Target: YdhG-like domain-containing protein from *Sinomonas* (the sequence may be one domain of it): MGSIEYGLGFTLDAIDDVELRQVQGAVLERLLDGKPMWLAAGQEGKGLTLFLNPSSQLVFKYSSAPIPDVDQRRVDVYRALIAKFGGIFINHGVVPDEDAMVDAVSEDLGTGGRAGDEGR

Starting design, a 79-residue minibinder: MKEIIEVLRSLFEGPDSDRPALLERFDRMFAALPPERWKEVKRALFRIWKEAGPSPRSQSIFIDIMAIILEVEKEAKRQ

Everything below, the structures as well as the verdicts on binding, was computed from predicted complexes, and nothing was measured in a lab.

## Design 1: Q59M + L70V + E73D

With these three changes, all on the binder's helix 4, predicted binding was much weaker, so the starting design stayed the best. Q59 had hydrogen-bonded to the target's Y78 and to the backbone of its F89 and N91, while also resting on I90. L70 had touched the target's V77, and E73 had no steady partner. The changed complex had no reliable predicted pose, so the new contacts can't be described. Methionine has no amide to replace glutamine's hydrogen bonds, which may be part of the reason.

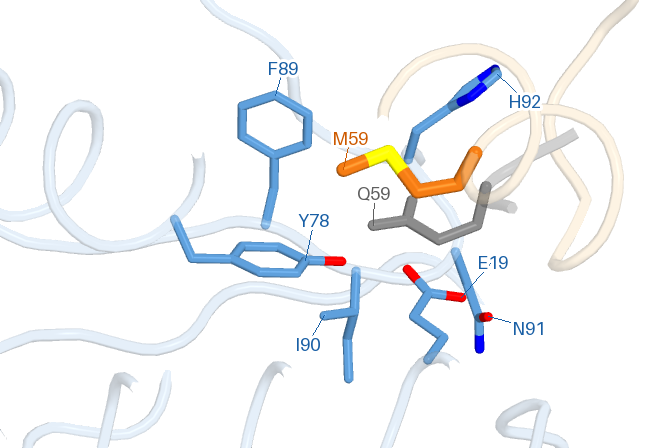
Close-up of Q59M, with the old side chain in gray, the new one in orange and the target's E19, Y78, F89, I90, N91 and H92 in blue. The close-ups each come from a single predicted structure, whose polar contacts are dashed; only those that persist from model to model count as bonds in the text.

## Design 2: P54D + Q59E + S60Y

Predicted binding was weaker than for the starting design, which remained the best design so far. P54, in the loop before helix 4, had sat against the target's N91. Q59 had its hydrogen bonds to Y78 and the F89 and N91 backbone, and S60 used its own backbone to hydrogen-bond to the target's R74. Again the model gave no trustworthy placement for the new side chains. Tyrosine is far bulkier than serine, so crowding at position 60 is one possible cause, but the three changes can't be separated.

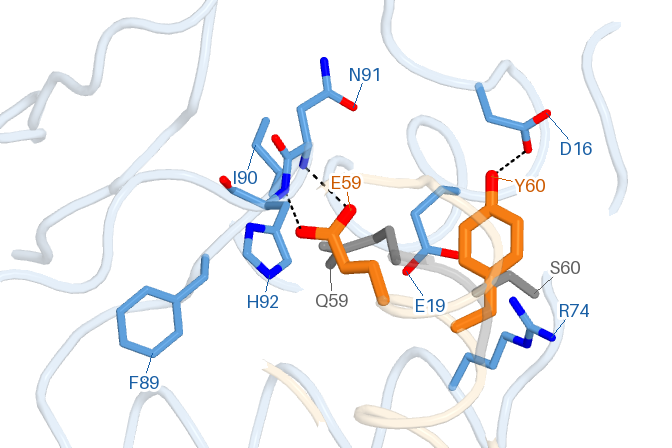
Close-up of Q59E and S60Y, with the target's D16, E19, R74, F89, I90, N91 and H92.

## Design 3: K39N + Q59L + E73Q

This combination was computed to be unfavorable, and the starting design was kept. On helix 3, K39 had lain against the target's V102 and formed a salt bridge with its D103. On helix 4, Q59 had bonded to Y78 and the F89 and N91 backbone, while E73 touched nothing steadily. The variant's pose was too uncertain to read contacts from. Leucine can't hydrogen-bond through its side chain, so the polar partners around Q59 were probably left unsatisfied, though the loss of K39's charge could matter too.

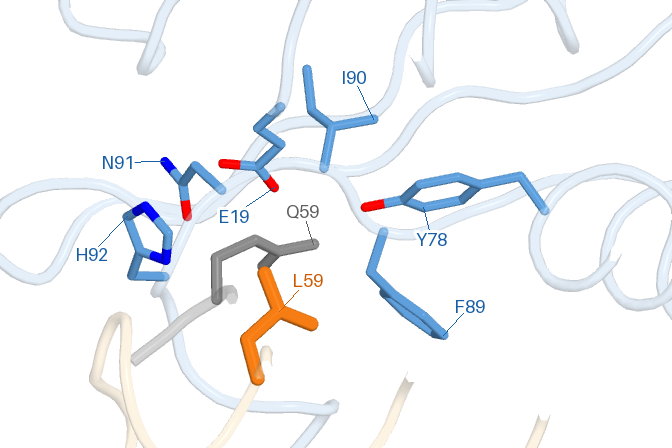
Close-up of Q59L, with the target's E19, Y78, F89, I90, N91 and H92.

## Design 4: P56Y + I63T + L70Y

Predicted binding fell by a large margin, and the starting design still led. All three positions are on helix 4. P56 had touched the target's M1 and D16, I63 had packed against R74, V77 and Y78, and L70 had met V77. No dependable pose came out for the new version. Threonine is smaller and more polar than isoleucine, so it probably offered less to V77 and Y78, but the two tyrosines may have done as much harm.

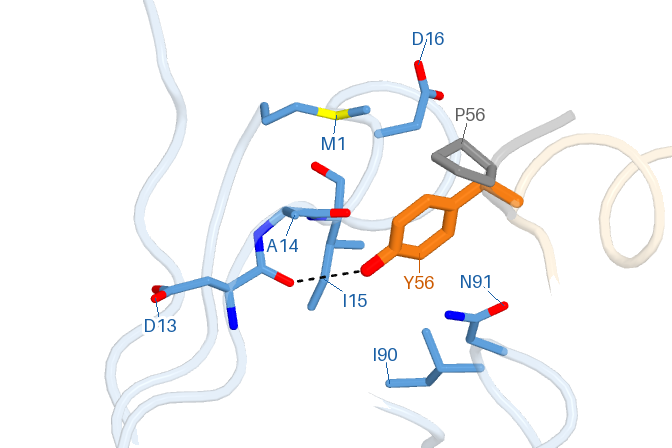
Close-up of P56Y, with the target's M1, D13, A14, I15, D16, I90 and N91.

## Design 5: R47I + P56I + M66E

The outcome was weaker predicted binding, so nothing was carried forward. R47 on helix 3 had rested on the target's E98, and P56 on helix 4 had touched M1 and D16. M66, also on helix 4, had made only light contact with V77, L81 and V105. Where the new side chains would go was not predicted with confidence. Glutamate is charged and those three target residues are hydrophobic, so M66E looks like a poor match, though its share of the loss is unknown.

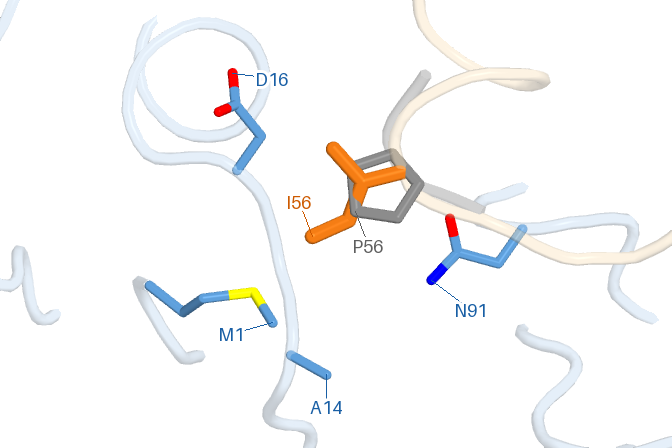
Close-up of P56I, with the target's M1, A14, D16 and N91.

## Design 6: K2E + P35K + A67V

Here predicted binding was stronger, and this became the best design so far. K2 on helix 1 and P35 on helix 3 had no steady target contact before or after. On helix 4, A67 had packed on the target's R73, and V67 reached both R73 and R74. The unchanged E71 also gained a salt bridge with R73. Valine's larger hydrophobic side chain plausibly explains the wider contact at 67, but the design changed in three places at once.

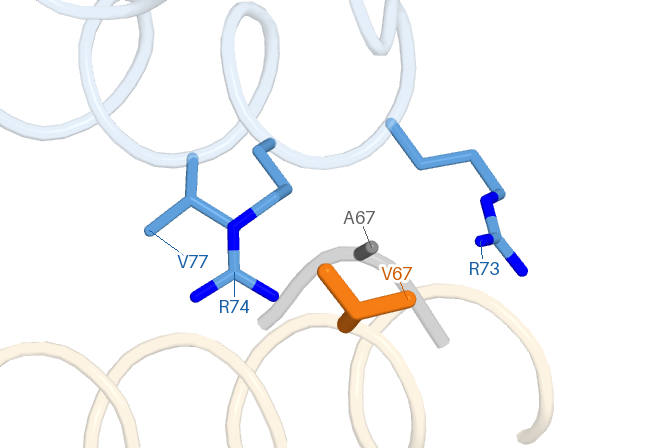
Close-up of A67V, with the target's R73, R74 and V77.

## Design 7: K39T + R43S + Q59F

Predicted binding was much weaker, and design 6 stayed in front. On helix 3, K39 had packed on the target's V102 and paired with D103, and R43 had formed a salt bridge with D99. On helix 4, Q59 had kept its hydrogen bonds to Y78 and the F89 and N91 backbone. The model couldn't settle on a pose for the variant. A likely contributor is the removal of two positive charges that faced target acids, with Q59F as a possible second problem.

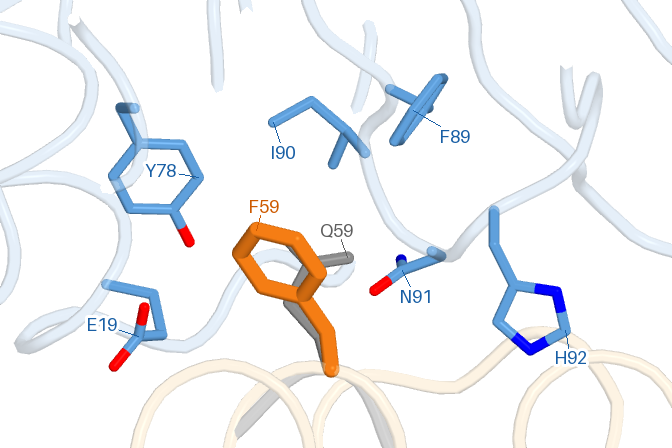
Close-up of Q59F, with the variant laid onto the earlier design's pose and the target's E19, Y78, F89, I90, N91 and H92 drawn.

## Design 8: E6Q + E71D + K74E

These changes were computed to be favorable, and the design was carried forward. E6 on helix 1 touched nothing, and neither did Q6. On helix 4, D71 kept the salt bridge that E71 had made with the target's R73. K74 had only grazed L109, whereas E74 formed a second salt bridge with R73. Swapping a positive charge for a negative one beside an arginine is a sensible reason for the gain. On helix 3, R43 now paired with D103, and K42 hydrogen-bonded to the backbone of E107.

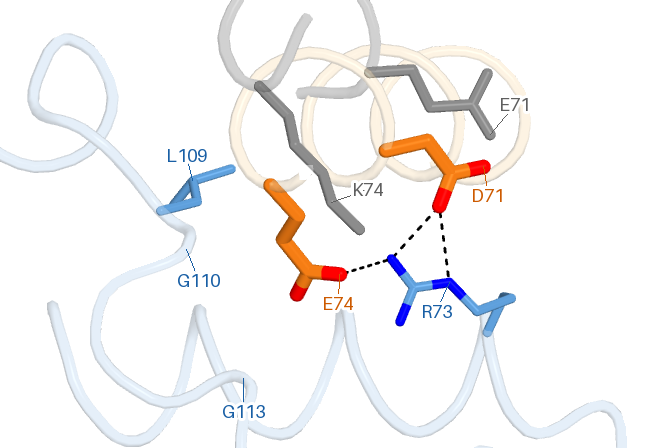
Close-up of E71D and K74E, with the target's R73, L109, G110 and G113.

## Design 9: E73D + E74L + K77A

Predicted binding dropped sharply, so design 8 remained the best. All three positions are near the end of helix 4. E73 had hydrogen-bonded to the backbone of the target's L109 and G110, with its negative charge close to D108, and D73 only packed on L109. L74 lost the salt bridge with R73, and A77 lost the one K77 had made with D108. Losing two charge pairs probably outweighed the new ones on helix 3, K39 with D103 and R43 with D99.

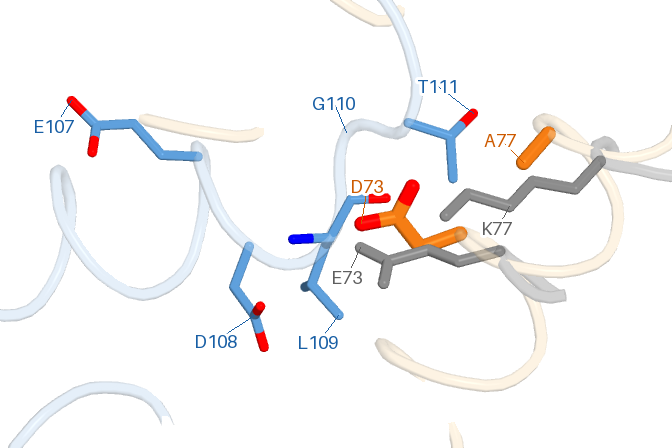
Close-up of E73D and K77A, with the target's E107, D108, L109, G110 and T111.

## Design 10: A32G + L45F + E73L

Predicted binding came out stronger, giving a new best design so far. A32 on helix 2 and L45 on helix 3 had no steady target contact, and their replacements had none either. On helix 4, L73 gave up E73's hydrogen bonds to the L109 and G110 backbone but still packed on the target's L109. It also took a negative charge away from D108, which may have helped. On helix 3, K42 switched its hydrogen bond from the E107 backbone to S106.

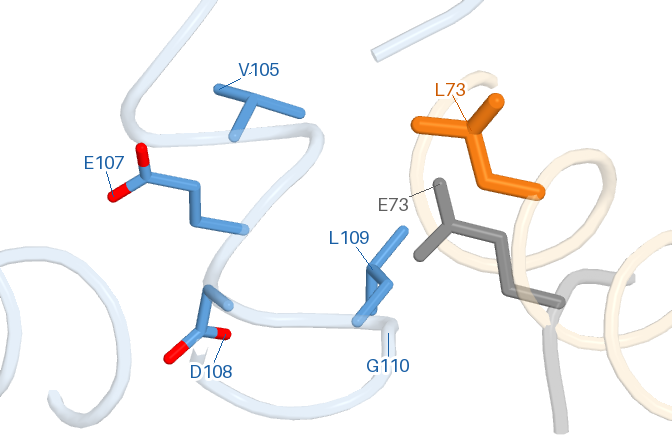
Close-up of E73L, with the target's V105, E107, D108, L109 and G110.

## Design 11: K50Y + F62D + L70Y

This version was computed to be strongly unfavorable, and design 10 was kept. K50 on helix 3 had packed on the target's V95. On helix 4, F62 had covered F89 and M101, and L70 had touched R73 and L109. No reliable pose was available for the replacements. Aspartate puts a charge where a hydrophobic ring had met hydrophobic target residues, so F62D is a reasonable suspect, but the tyrosines can't be cleared.

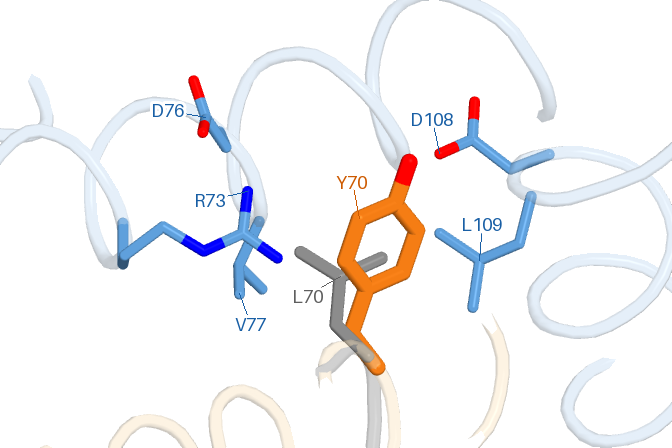
Close-up of L70Y, with the variant laid onto the earlier design's pose and the target's R73, D76, V77, D108 and L109 drawn.

## Design 12: D27R + K42Q + F62L

Predicted binding was stronger again, and this became the best design so far. D27 on helix 2 made no steady contact, nor did R27. On helix 3, Q42 still packed on the target's V102 but lost K42's hydrogen bond to S106. On helix 4, L62 kept F89 and let go of M101, which the unchanged M66 picked up, while I63 added contact with V77. These contacts are more of a reshuffle than a clear gain, so they don't really explain the improvement.

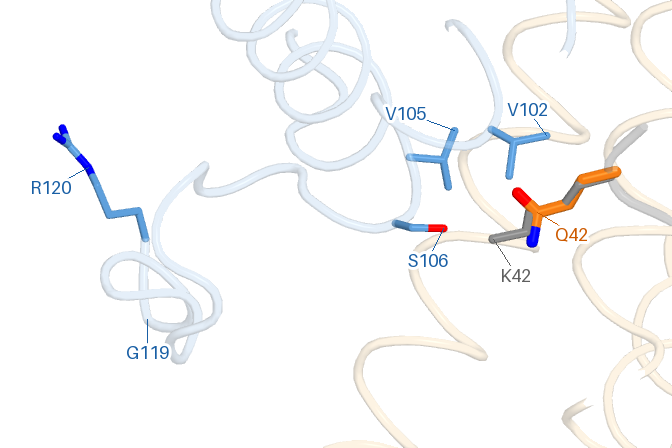
Close-up of K42Q, with the target's V102, V105, S106, G119 and R120.

## Design 13: K39Y + R47A + I63Y

Predicted binding was much weaker, and design 12 held its place. On helix 3, Y39 moved from the target's V102 to D99, and A47 lost R47's salt bridge with E98, although K50 formed one there instead. On helix 4, Y63 kept R74, V77 and Y78, lost E19 and gained L81. Elsewhere, W49 no longer packed on F89, and G53's backbone hydrogen bond to H92 disappeared. Tyrosine's extra bulk at 63 may have shifted the fit, though that is only one reading.

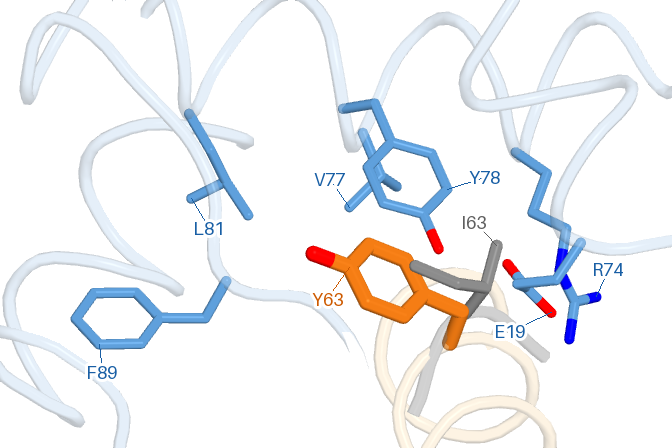
Close-up of I63Y, with the target's E19, R74, V77, Y78, L81 and F89.

## Design 14: R43L + D71P + L73A

The prediction was much weaker binding, so design 12 was retained. On helix 3, L43 packed on the target's E98, D99 and V102 but couldn't replace R43's salt bridge with D99. On helix 4, P71 lost D71's pairing with R73, and A73 lost L73's contact with V105. The salt bridges from R47 to E98 and from E74 to R73 vanished as well, while K50 gained one with E98. The broad loss of charge pairing is the likeliest explanation.

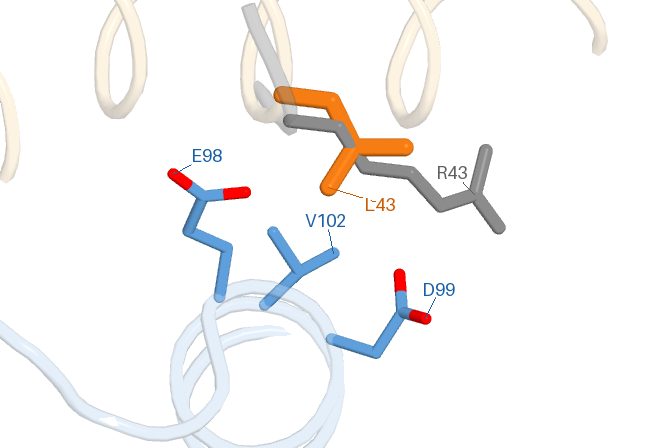
Close-up of R43L, with the target's E98, D99 and V102.

## Design 15: W49F + E74K + K77R

Predicted binding was weaker than for design 12, which stayed the best. On helix 3, F49 still packed on the target's F89 and V95 but lost H92, including the hydrogen bond made by W49's backbone. On helix 4, K74 lost E74's salt bridge with R73 and only skimmed L109. R77 did gain packing and a hydrogen bond to the L109 backbone. Placing a positive charge near R73 probably hurt, but W49F may have contributed.

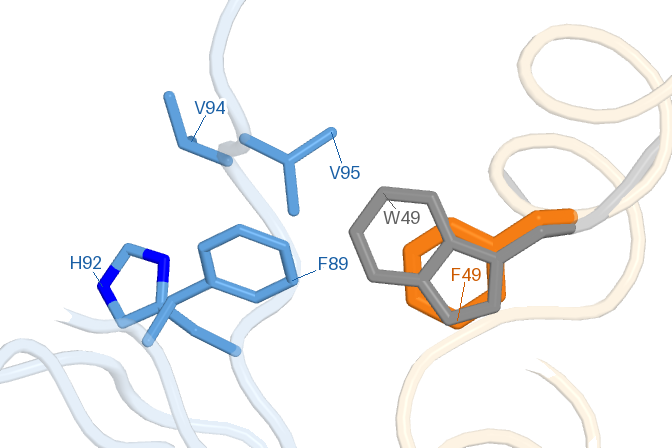
Close-up of W49F, with the target's F89, H92, V94 and V95.

## Design 16: R47H + Q59T + L73M

Predicted binding was essentially unchanged, and design 12 was kept. On helix 3, H47 replaced R47's salt bridge with a hydrogen bond to the target's E98. On helix 4, T59 lost Y78 and the F89 backbone but kept I90 and the N91 backbone, and added a hydrogen bond to N91's side chain. M73 held V105 and added L109. Threonine is still polar, which may be why this change at 59 was tolerated.

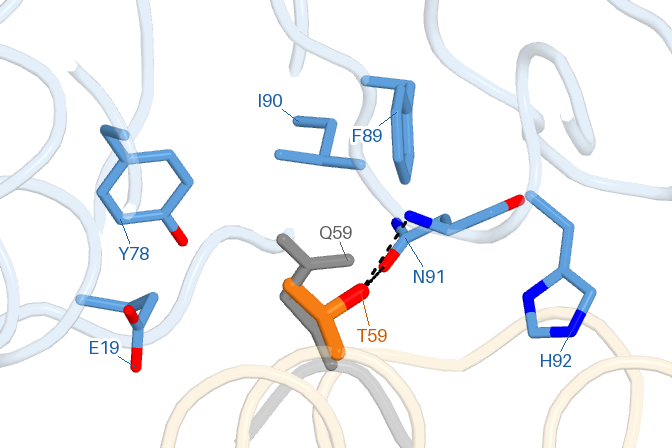
Close-up of Q59T, with the target's E19, Y78, F89, I90, N91 and H92.

## The best design overall

Design 12 finished as the best, with predicted binding much stronger than the starting design's. It carries all the changes from designs 6, 8, 10 and 12: MEEIIQVLRSLFEGPDSDRPALLERFRRMFAGLPKERWKEVQRAFFRIWKEAGPSPRSQSILIDIMVIILDVLEEAKRQ

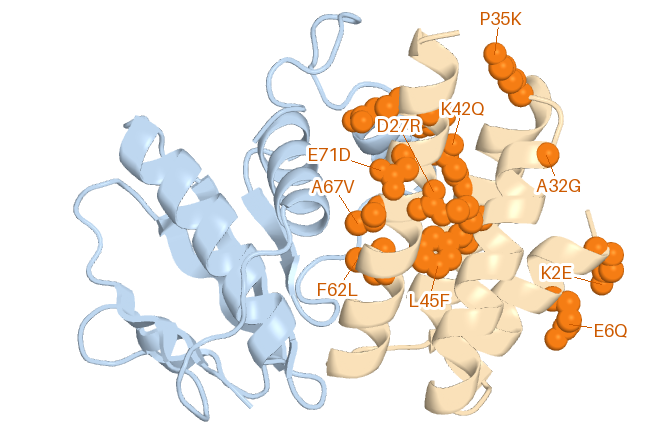
The whole final complex, with the target in pale blue, the binder in pale orange and the side chains that differ from the start as orange spheres.

## What this target wants from a binder

The predictions favor two binder helices, 3 and 4, that combine hydrophobic packing with well-placed charges. On helix 3, keep positive charge at 43 and preferably at 47, facing the target's D99 and E98; histidine at 47 was tolerated in a mixed design. F46 packs on E98, M101 and V102 and was never varied. W49 covers F89, H92 and V95, and phenylalanine there came with weaker predicted binding.

On helix 4, position 59 suits a polar side chain that can hydrogen-bond near Y78, F89 and N91. Glutamine was kept and threonine held level, while methionine, leucine, phenylalanine and glutamate all appeared in weaker designs. Positions 62, 63, 66, 70 and 73 favor hydrophobic side chains of moderate size, and valine works at 67. Acids at 71 and 74 suit the target's R73.

Avoid acids at 62 and 66, tyrosine at 63 and 70, and lysine at 74. An acid at 73 is less attractive because D108 is close by. Since every design changed three positions at once, treat these as well-supported leads, not isolated effects.